Target: a thioredoxin family protein from Cyanobacteriota.

Target sequence: MRQNRLILFSRAGCCLCEGLEARLRKLALEHLTPPLTLSVIDIDGADVTSEENARYSLEIPVLFIELKSPVRRFELPRVSPRLTEEGLLNWLKKNLQEKMERI

Starting minibinder: NNNSNYGYSDEDKIEIMLNAFRALIRLRKASKGKKAEKVIRKIKSTLKRARKRFSKKVLREFYRQFRKEIEKQKDKEVKNEFKKFRKAIQ

Structure prediction before any mutation:
Amino acid sequence: MRQNRLILFSRAGCCLCEGLEARLRKLALEHLTPPLTLSVIDIDGADVTSEENARYSLEIPVLFIELKSPVRRFELPRVSPRLTEEGLLNWLKKNLQEKMERI
Amino acid sequence: NNNSNYGYSDEDKIEIMLNAFRALIRLRKASKGKKAEKVIRKIKSTLKRARKRFSKKVLREFYRQFRKEIEKQKDKEVKNEFKKFRKAIQ
Repeated sequence: MRQNRLILFSRAGCCLCEGLEARLRKLALEHLTPPLTLSVIDIDGADVTSEENARYSLEIPVLFIELKSPVRRFELPRVSPRLTEEGLLNWLKKNLQEKMERI
Repeated sequence: NNNSNYGYSDEDKIEIMLNAFRALIRLRKASKGKKAEKVIRKIKSTLKRARKRFSKKVLREFYRQFRKEIEKQKDKEVKNEFKKFRKAIQ
């Protein structure tokens, strides 16, 4: 209910998506400020509108931060598939800080 | 970034397209009536978006890799959309 999320739009068979998911699952996202819970959403599934599917189907993997108080969702820049786990964590910290500074 | 796919190699971009169109074709085969018509419109719009996002070099290589899968399709409407796409990216 009050968990902030890191949302990954993904599709089965997308190697880039599956690789990013695997790296994200190794990160201690609960130690971020604010803490985030990873939520992997099938871009072809019921939780994605037709408009979102059309907009992002050629851009996956796509990341969003969803805050719960108040409810807001921010699209993140596309992350390089070549980042290490450390690079990915640092990238997330920077982007999260930038979004939090705007609210 | 407003410049989507920044940092992706040409091979990454091709994989994204292959994965997306395979999924749409599977959905088209699994659909009937108006749902199937909606999927063909999604294929058309997705091909149009691909042409806006990727270079002709990448699009041509995508088509070269996907051509055999397209040629095996029995669905004339699907094949027609990819025929139009091929002509547009020549």

All complexes described here were modeled, so both structures and binding outcomes are predictions rather than measurements.

## Round 1: position 50

The first substitution was Ala50 to Tyr, in the binder's second helix, where alanine grazed target Leu58. It was predicted to be strongly deleterious, and the starting design remained the current lead. The variant could not be placed reliably on the target, possibly because the ring had no room.

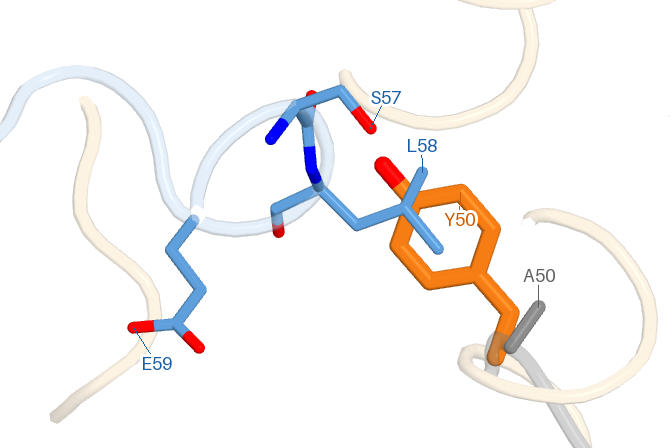
Ala50 to Tyr, overlaid on the earlier pose, with the old side chain gray, the new one orange, and target Ser57, Leu58 and Glu59 blue. Only one of the repeated predictions is pictured each time, with dashes for its possible hydrogen bonds; the text counts only contacts that most of the models share.

## Round 2: position 53

Arg53 to Lys changed a helix 2 residue that lay against target Glu59 and formed a salt bridge with it. The variant was expected to be a stronger binder and became the current lead. Lysine kept those contacts and also reached target Leu58, suggesting that its slimmer tip fitted better while supplying the same charge.

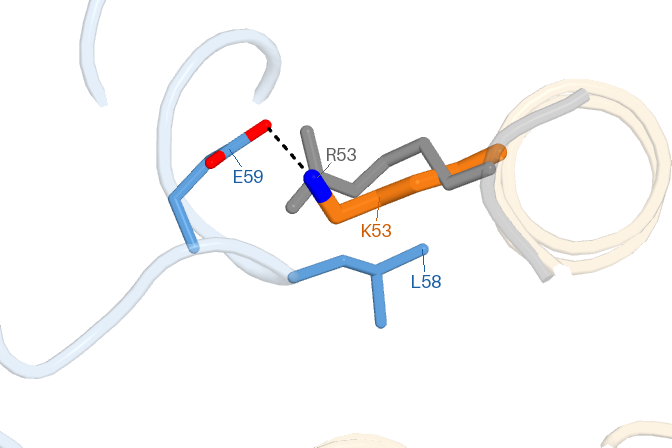
Arg53 to Lys beside target Leu58 and Glu59.

## Round 3: positions 42 and 54

Lys42 to Gln, in helix 2, accompanied Phe54 to Met, in a loop. The lysine had brushed target Asn53, and the phenylalanine had rested on target Leu58. The pair was predicted to destabilize the complex greatly and was dropped. Gln42 made only glancing contacts, Met54 made no lasting ones, and binder Lys53 lost Leu58. Uncovering that leucine may explain the cost, though neither substitution was tested alone.

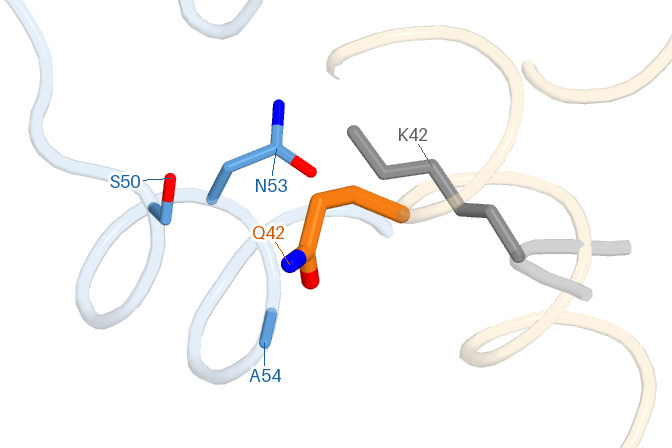
Lys42 to Gln near target Ser50, Asn53 and Ala54.

## Round 4: positions 8 and 16

Tyr8 to Arg replaced a loop residue touching target Pro81, while Ile16 to Leu altered a helix 1 contact with target Leu16 and Leu58. Together they were predicted to be beneficial, and both were kept. Arg8 hydrogen-bonded to the backbone of target Glu59 and Ile60, and the new leucine met Leu58 and Ile60. Those bonds may have outweighed the nearby positive charge of target Arg78 and the loss of binder Asp12's salt bridge to target Arg82.

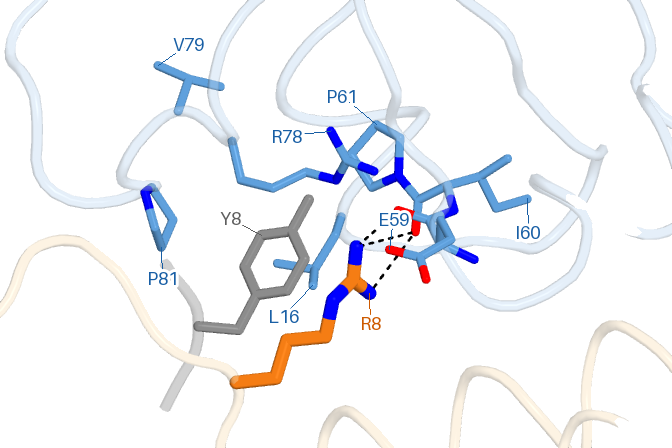
Tyr8 to Arg with target Glu59, Ile60, Arg78 and Pro81.

## Round 5: position 19

Asn19 to Ser shortened a helix 1 residue that hydrogen-bonded to the backbone of target Ala12 and Gly13. The change was predicted to be neutral and was not adopted. Serine lost those bonds but stayed against target Cys14, so they probably added little net stability.

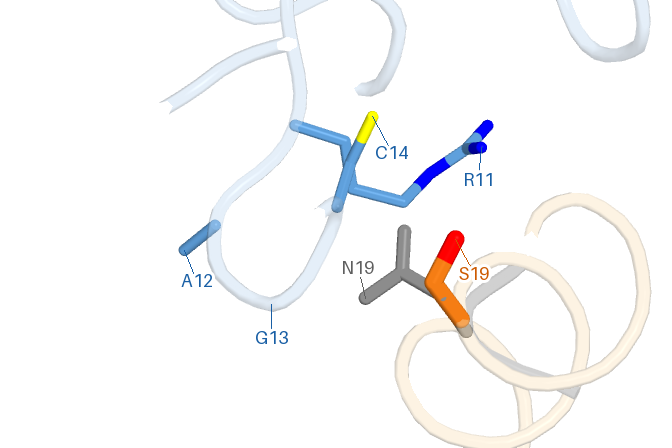
Asn19 to Ser beside target Ala12, Gly13 and Cys14.

## Round 6: positions 18, 19 and 27

Leu18 to Lys, Asn19 to Ser and Leu27 to Lys were combined in helix 1. Leu18 had no persistent target contact, Asn19 bonded to target Ala12 and Gly13, and Leu27 skimmed target Asp44. Predicted to stabilize the complex, the set became the current lead. The new residues hardly engaged the target, but binder Arg8 and Arg49 gained hydrogen bonds to the backbone of target Pro61 and Ala54, respectively. Since Ser19 alone was neutral, one or both lysines probably helped, perhaps by suiting exposed sites better than leucine.

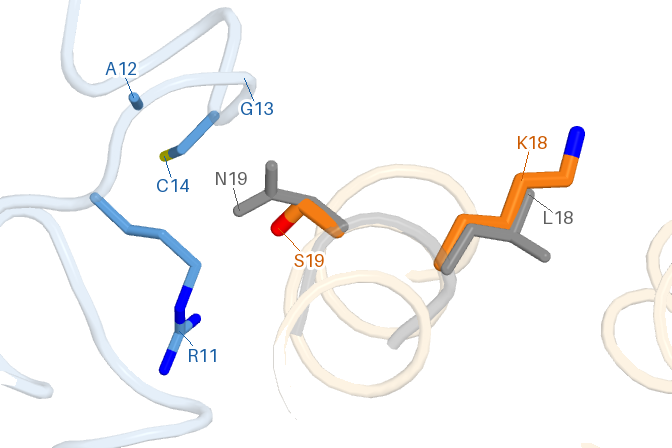
Asn19 to Ser and Leu18 to Lys, with target Arg11 through Cys14.

## Round 7: positions 8, 16 and 44

This round combined Arg8 to Phe, Leu16 to Ile and Lys44 to Arg. Arg8 had bonded to the target backbone from Glu59 to Pro61, binder Leu16 had covered target Leu58 through Ile60, and Lys44 had no regular partner. The predicted effect was neutral, leaving the current lead unchanged. Phe8 lay against target Pro61 and Pro81, and Ile16 against target Leu16 and Leu58, so nonpolar packing may have offset the lost hydrogen bonds.

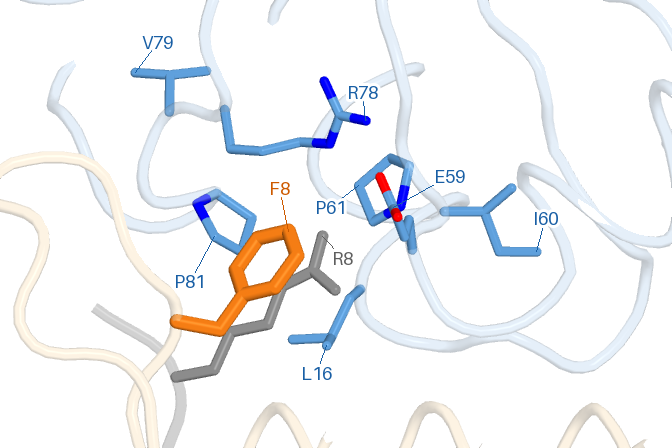
Arg8 to Phe with target Glu59, Ile60, Pro61 and Pro81.

## Round 8: position 6

Tyr6 to Asp removed a ring in the binder's N-terminal loop that rested on target Ser80. It was predicted to be neutral and was not kept. Aspartate contacted target Arg78, apparently gaining little from the opposite charge.

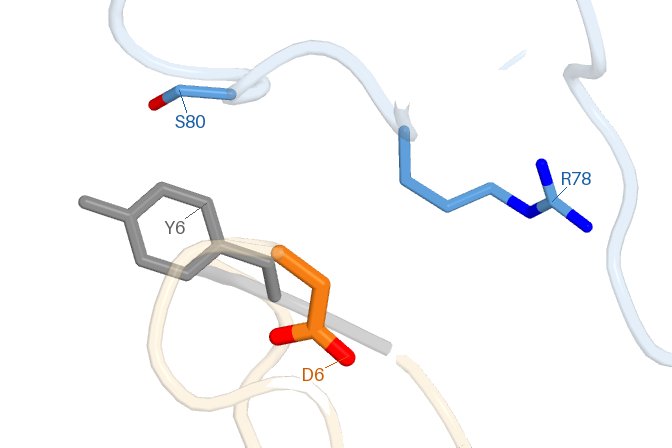
Tyr6 to Asp near target Arg78 and Ser80.

## Round 9: position 6

Tyr6 to Pro altered the same contact with target Ser80. Predicted binding was about the same, so tyrosine stayed. Proline also settled against target Arg78, and stiffening the loop seemed to offer no advantage.

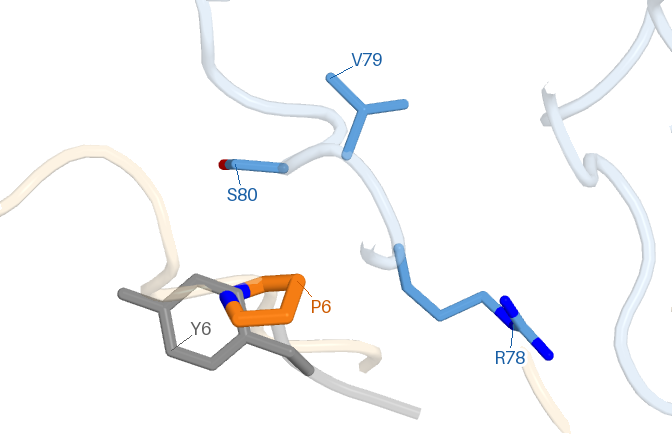
Tyr6 to Pro near target Arg78, Val79 and Ser80.

## Round 10: position 6

Tyr6 to Glu exchanged the ring on target Ser80 for a flexible acid. This too was predicted to be neutral and was set aside. Glutamate only grazed target Arg78, consistent with a position that contributed little.

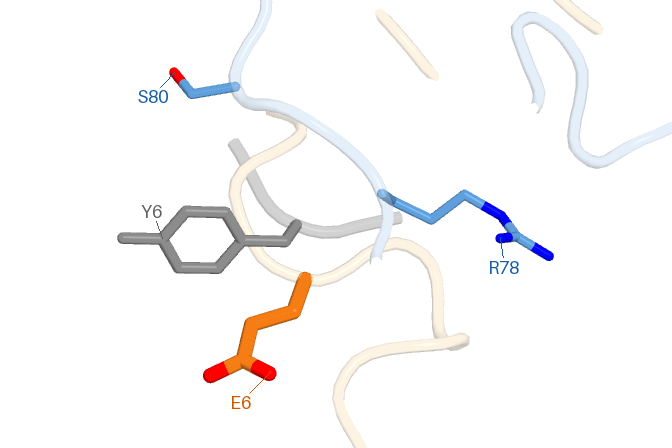
Tyr6 to Glu near target Arg78 and Ser80.

## Round 11: position 4

Ser4 to Asp changed a loop residue lying against target Glu59. The variant was expected to bind about as well as the current lead, which was retained. Asp4 had no lasting target contact, suggesting that the serine's contact was dispensable.

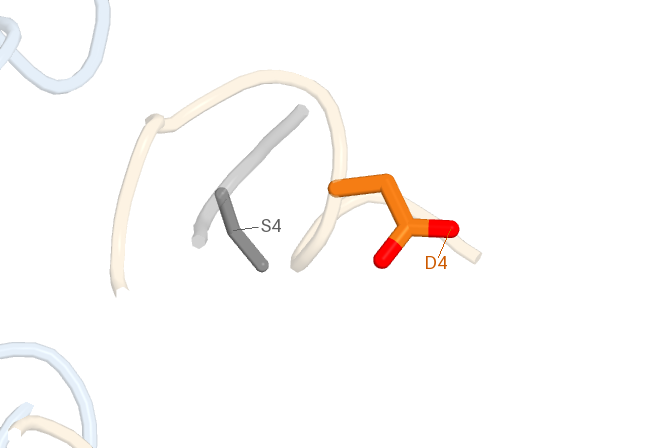
Ser4 to Asp, with the earlier binder overlaid on the new pose.

## Round 12: position 12

Asp12 to Lys reversed the charge of a helix 1 residue touching target Leu16. The variant was expected to be a much weaker binder and was discarded. Lysine kept that contact, but binder Arg8 lost its bond to target Pro61, and binder Leu16 left target Glu59. Repulsion from binder Arg8 or target Arg82, the aspartate's earlier partner, is a plausible cause.

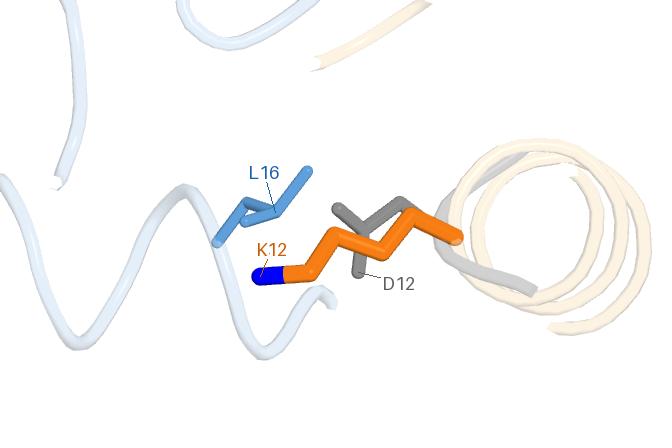
Asp12 to Lys beside target Leu16.

## Round 13: positions 6 and 20

Tyr6 to Leu came with Ala20 to Gln. Tyr6 had rested on target Ser80, while Ala20, in helix 1, lightly touched target Arg11 and Leu58. The pair was predicted to be strongly deleterious and was rejected. Gln20 hydrogen-bonded to Arg11 and pressed on Leu58, but the binder shifted. Given the tolerance of position 6, crowding at position 20 is the likelier explanation.

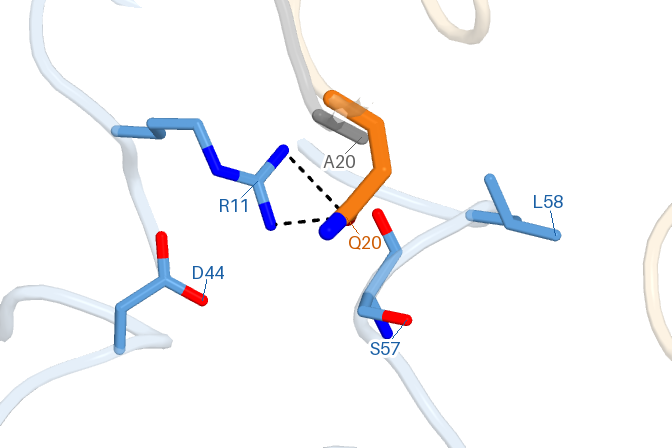
Ala20 to Gln with target Arg11, Asp44, Ser57 and Leu58.

## Round 14: positions 4, 16 and 19

Ser4 to Ala, Leu16 to Tyr and Ser19 to Tyr were made together. On the target, the old residues had respectively touched Glu59, covered Leu58 through Ile60, and brushed Arg11, Gly13 and Cys14. A large destabilization of the complex was predicted, and none was kept. No reliable binding arrangement emerged. The rings may have overfilled the interface, but their effects could not be separated.

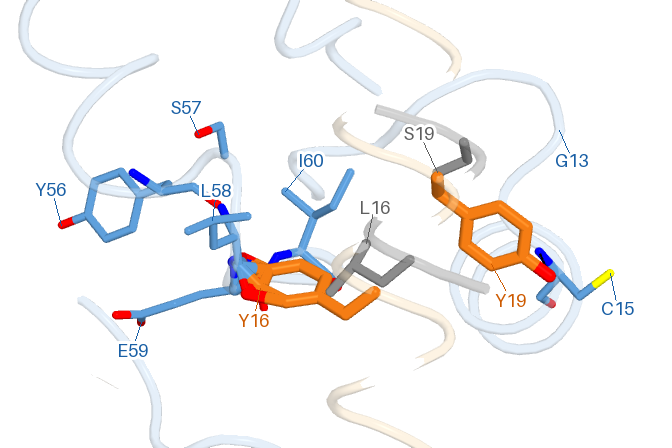
Leu16 to Tyr and Ser19 to Tyr, with target Gly13, Cys15 and Tyr56 through Ile60.

## Round 15: position 16

Leu16 to Ile was made alone, at the binder residue covering target Leu58 through Ile60. It was predicted to be beneficial and gave the new current lead. Isoleucine spanned target Leu16 and Leu58, although binder Arg8 lost its bond to target Ile60. Branching closer to the backbone may fit those leucines better.

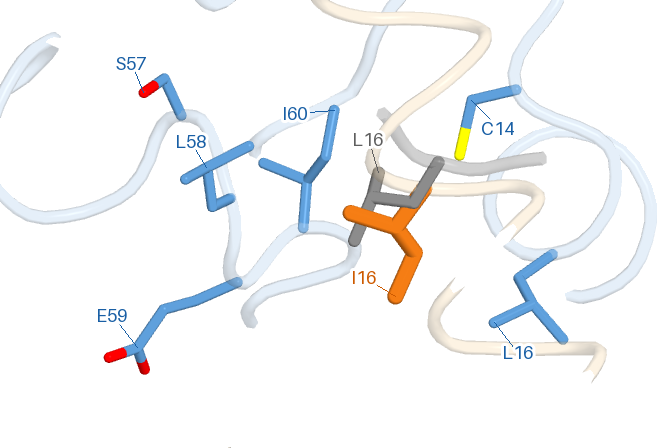
Binder Leu16 to Ile with target Leu16, Leu58, Glu59 and Ile60.

## Round 16: positions 7, 19 and 49

Gly7 to Trp, Ser19 to Trp and Arg49 to Leu spanned the N-terminal loop and helices 1 and 2. Gly7 had skimmed target Pro81 and Arg82, Ser19 had touched target Cys14, and Arg49 had bonded to the backbone of target Ala54. The variant was expected to be a weaker binder and was dropped. Trp7 found no stable partner, Trp19 bonded to the backbone of target Gly13, and Leu49 traded Ala54 for target Leu58. These mixed changes did not single out a cause.

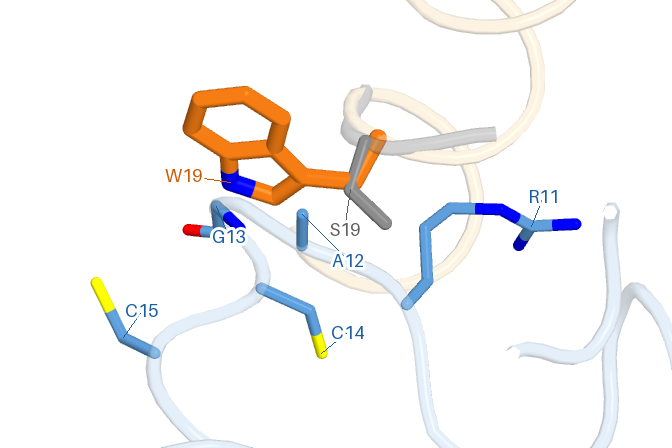
Ser19 to Trp beside target Arg11 through Cys15.

## Round 17: position 6

Tyr6 to Trp enlarged a residue that now only brushed target Arg78. The substitution was predicted to be neutral and was not retained. Tryptophan made the same faint contact, so its extra surface probably went unused.

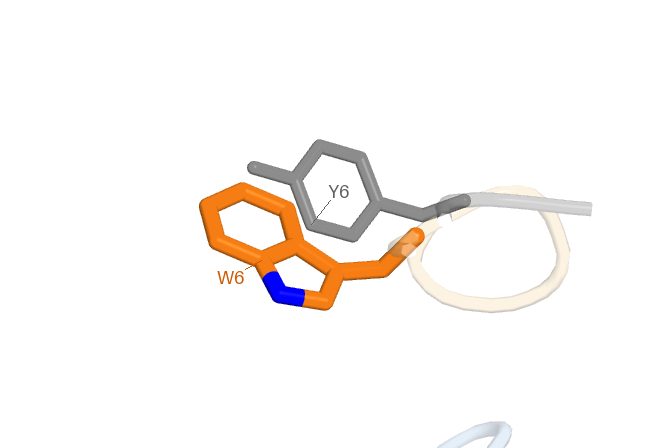
Tyr6 to Trp in the binder.

## Round 18: position 49

Arg49 to Gln replaced the helix 2 residue bonded to the backbone of target Ala54. The prediction was neutral, and arginine stayed. Glutamine merely grazed target Ala54 and Leu58, implying that neither the bond nor the charge was essential.

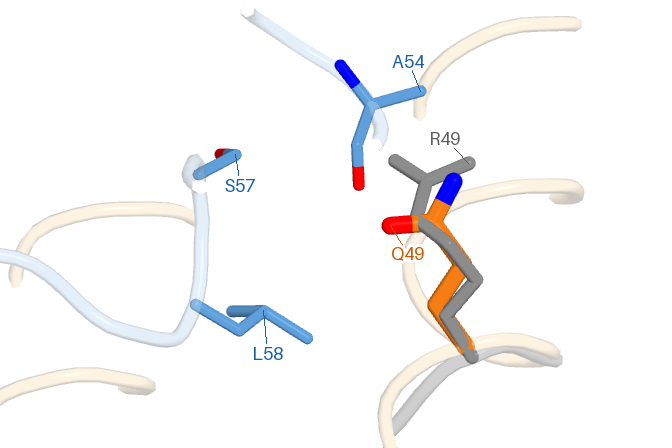
Arg49 to Gln near target Ala54, Ser57 and Leu58.

## Round 19: positions 4 and 53

Ser4 to Asn accompanied Lys53 to Arg. Ser4 had skimmed target Glu59 and Arg78, while Lys53 touched target Leu58 and formed a salt bridge with Glu59. The pair was predicted to be neutral and was not adopted. Asn4 had no steady partner, and Arg53 kept the bridge but lost Leu58. Lysine's advantage in round 2 may therefore depend on the surrounding sequence.

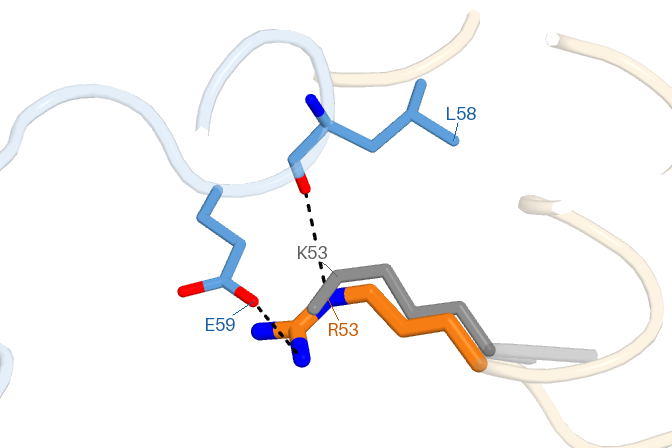
Lys53 to Arg beside target Leu58 and Glu59.

## What the predictions favor

The best design came from round 15 and was expected to be a much stronger binder than the start. It carried Tyr8 to Arg, Leu18 to Lys, Asn19 to Ser, Leu27 to Lys and Arg53 to Lys.

Final sequence: NNNSNYGRSDEDKIEIMKSAFRALIRKRKASKGKKAEKVIRKIKSTLKRARKKFSKKVLREFYRQFRKEIEKQKDKEVKNEFKKFRKAIQ

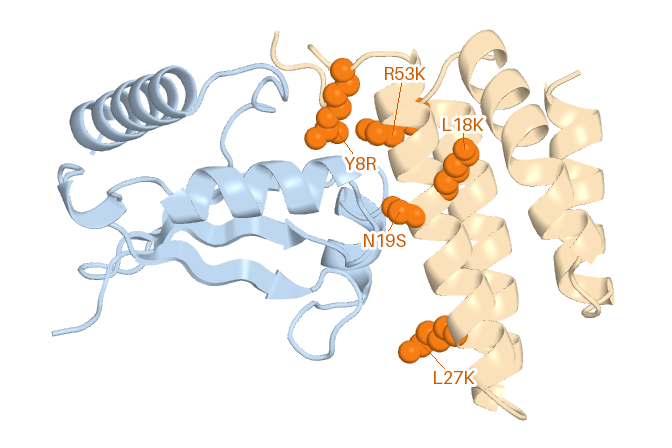
The final complex, with the target pale blue, the binder pale orange and side chains that differ from the start as orange spheres.

The predictions favor covering target Leu58 with binder Ile16, Thr46, Lys53 and Phe54. Position 16 prefers isoleucine, which also reaches target Leu16. Around this nonpolar center, they favor a positive residue at 53 for target Glu59 and an acid at 12 near target Arg82. Binder Arg8 supplies hydrogen bonds to the target backbone at Glu59 and Pro61, and Lys42 bonds to target Asn53, though neither was varied alone.

Serine suffices at binder position 19, and lysines suit 18 and 27 alongside it. Positions 4 and 6 are tolerant, and 49 accepts glutamine. The clearest things to avoid are a large ring at 50 and a positive charge at 12. Combined substitutions also argue, less directly, against enlarging Ala20, replacing Phe54, or placing tyrosines at both 16 and 19.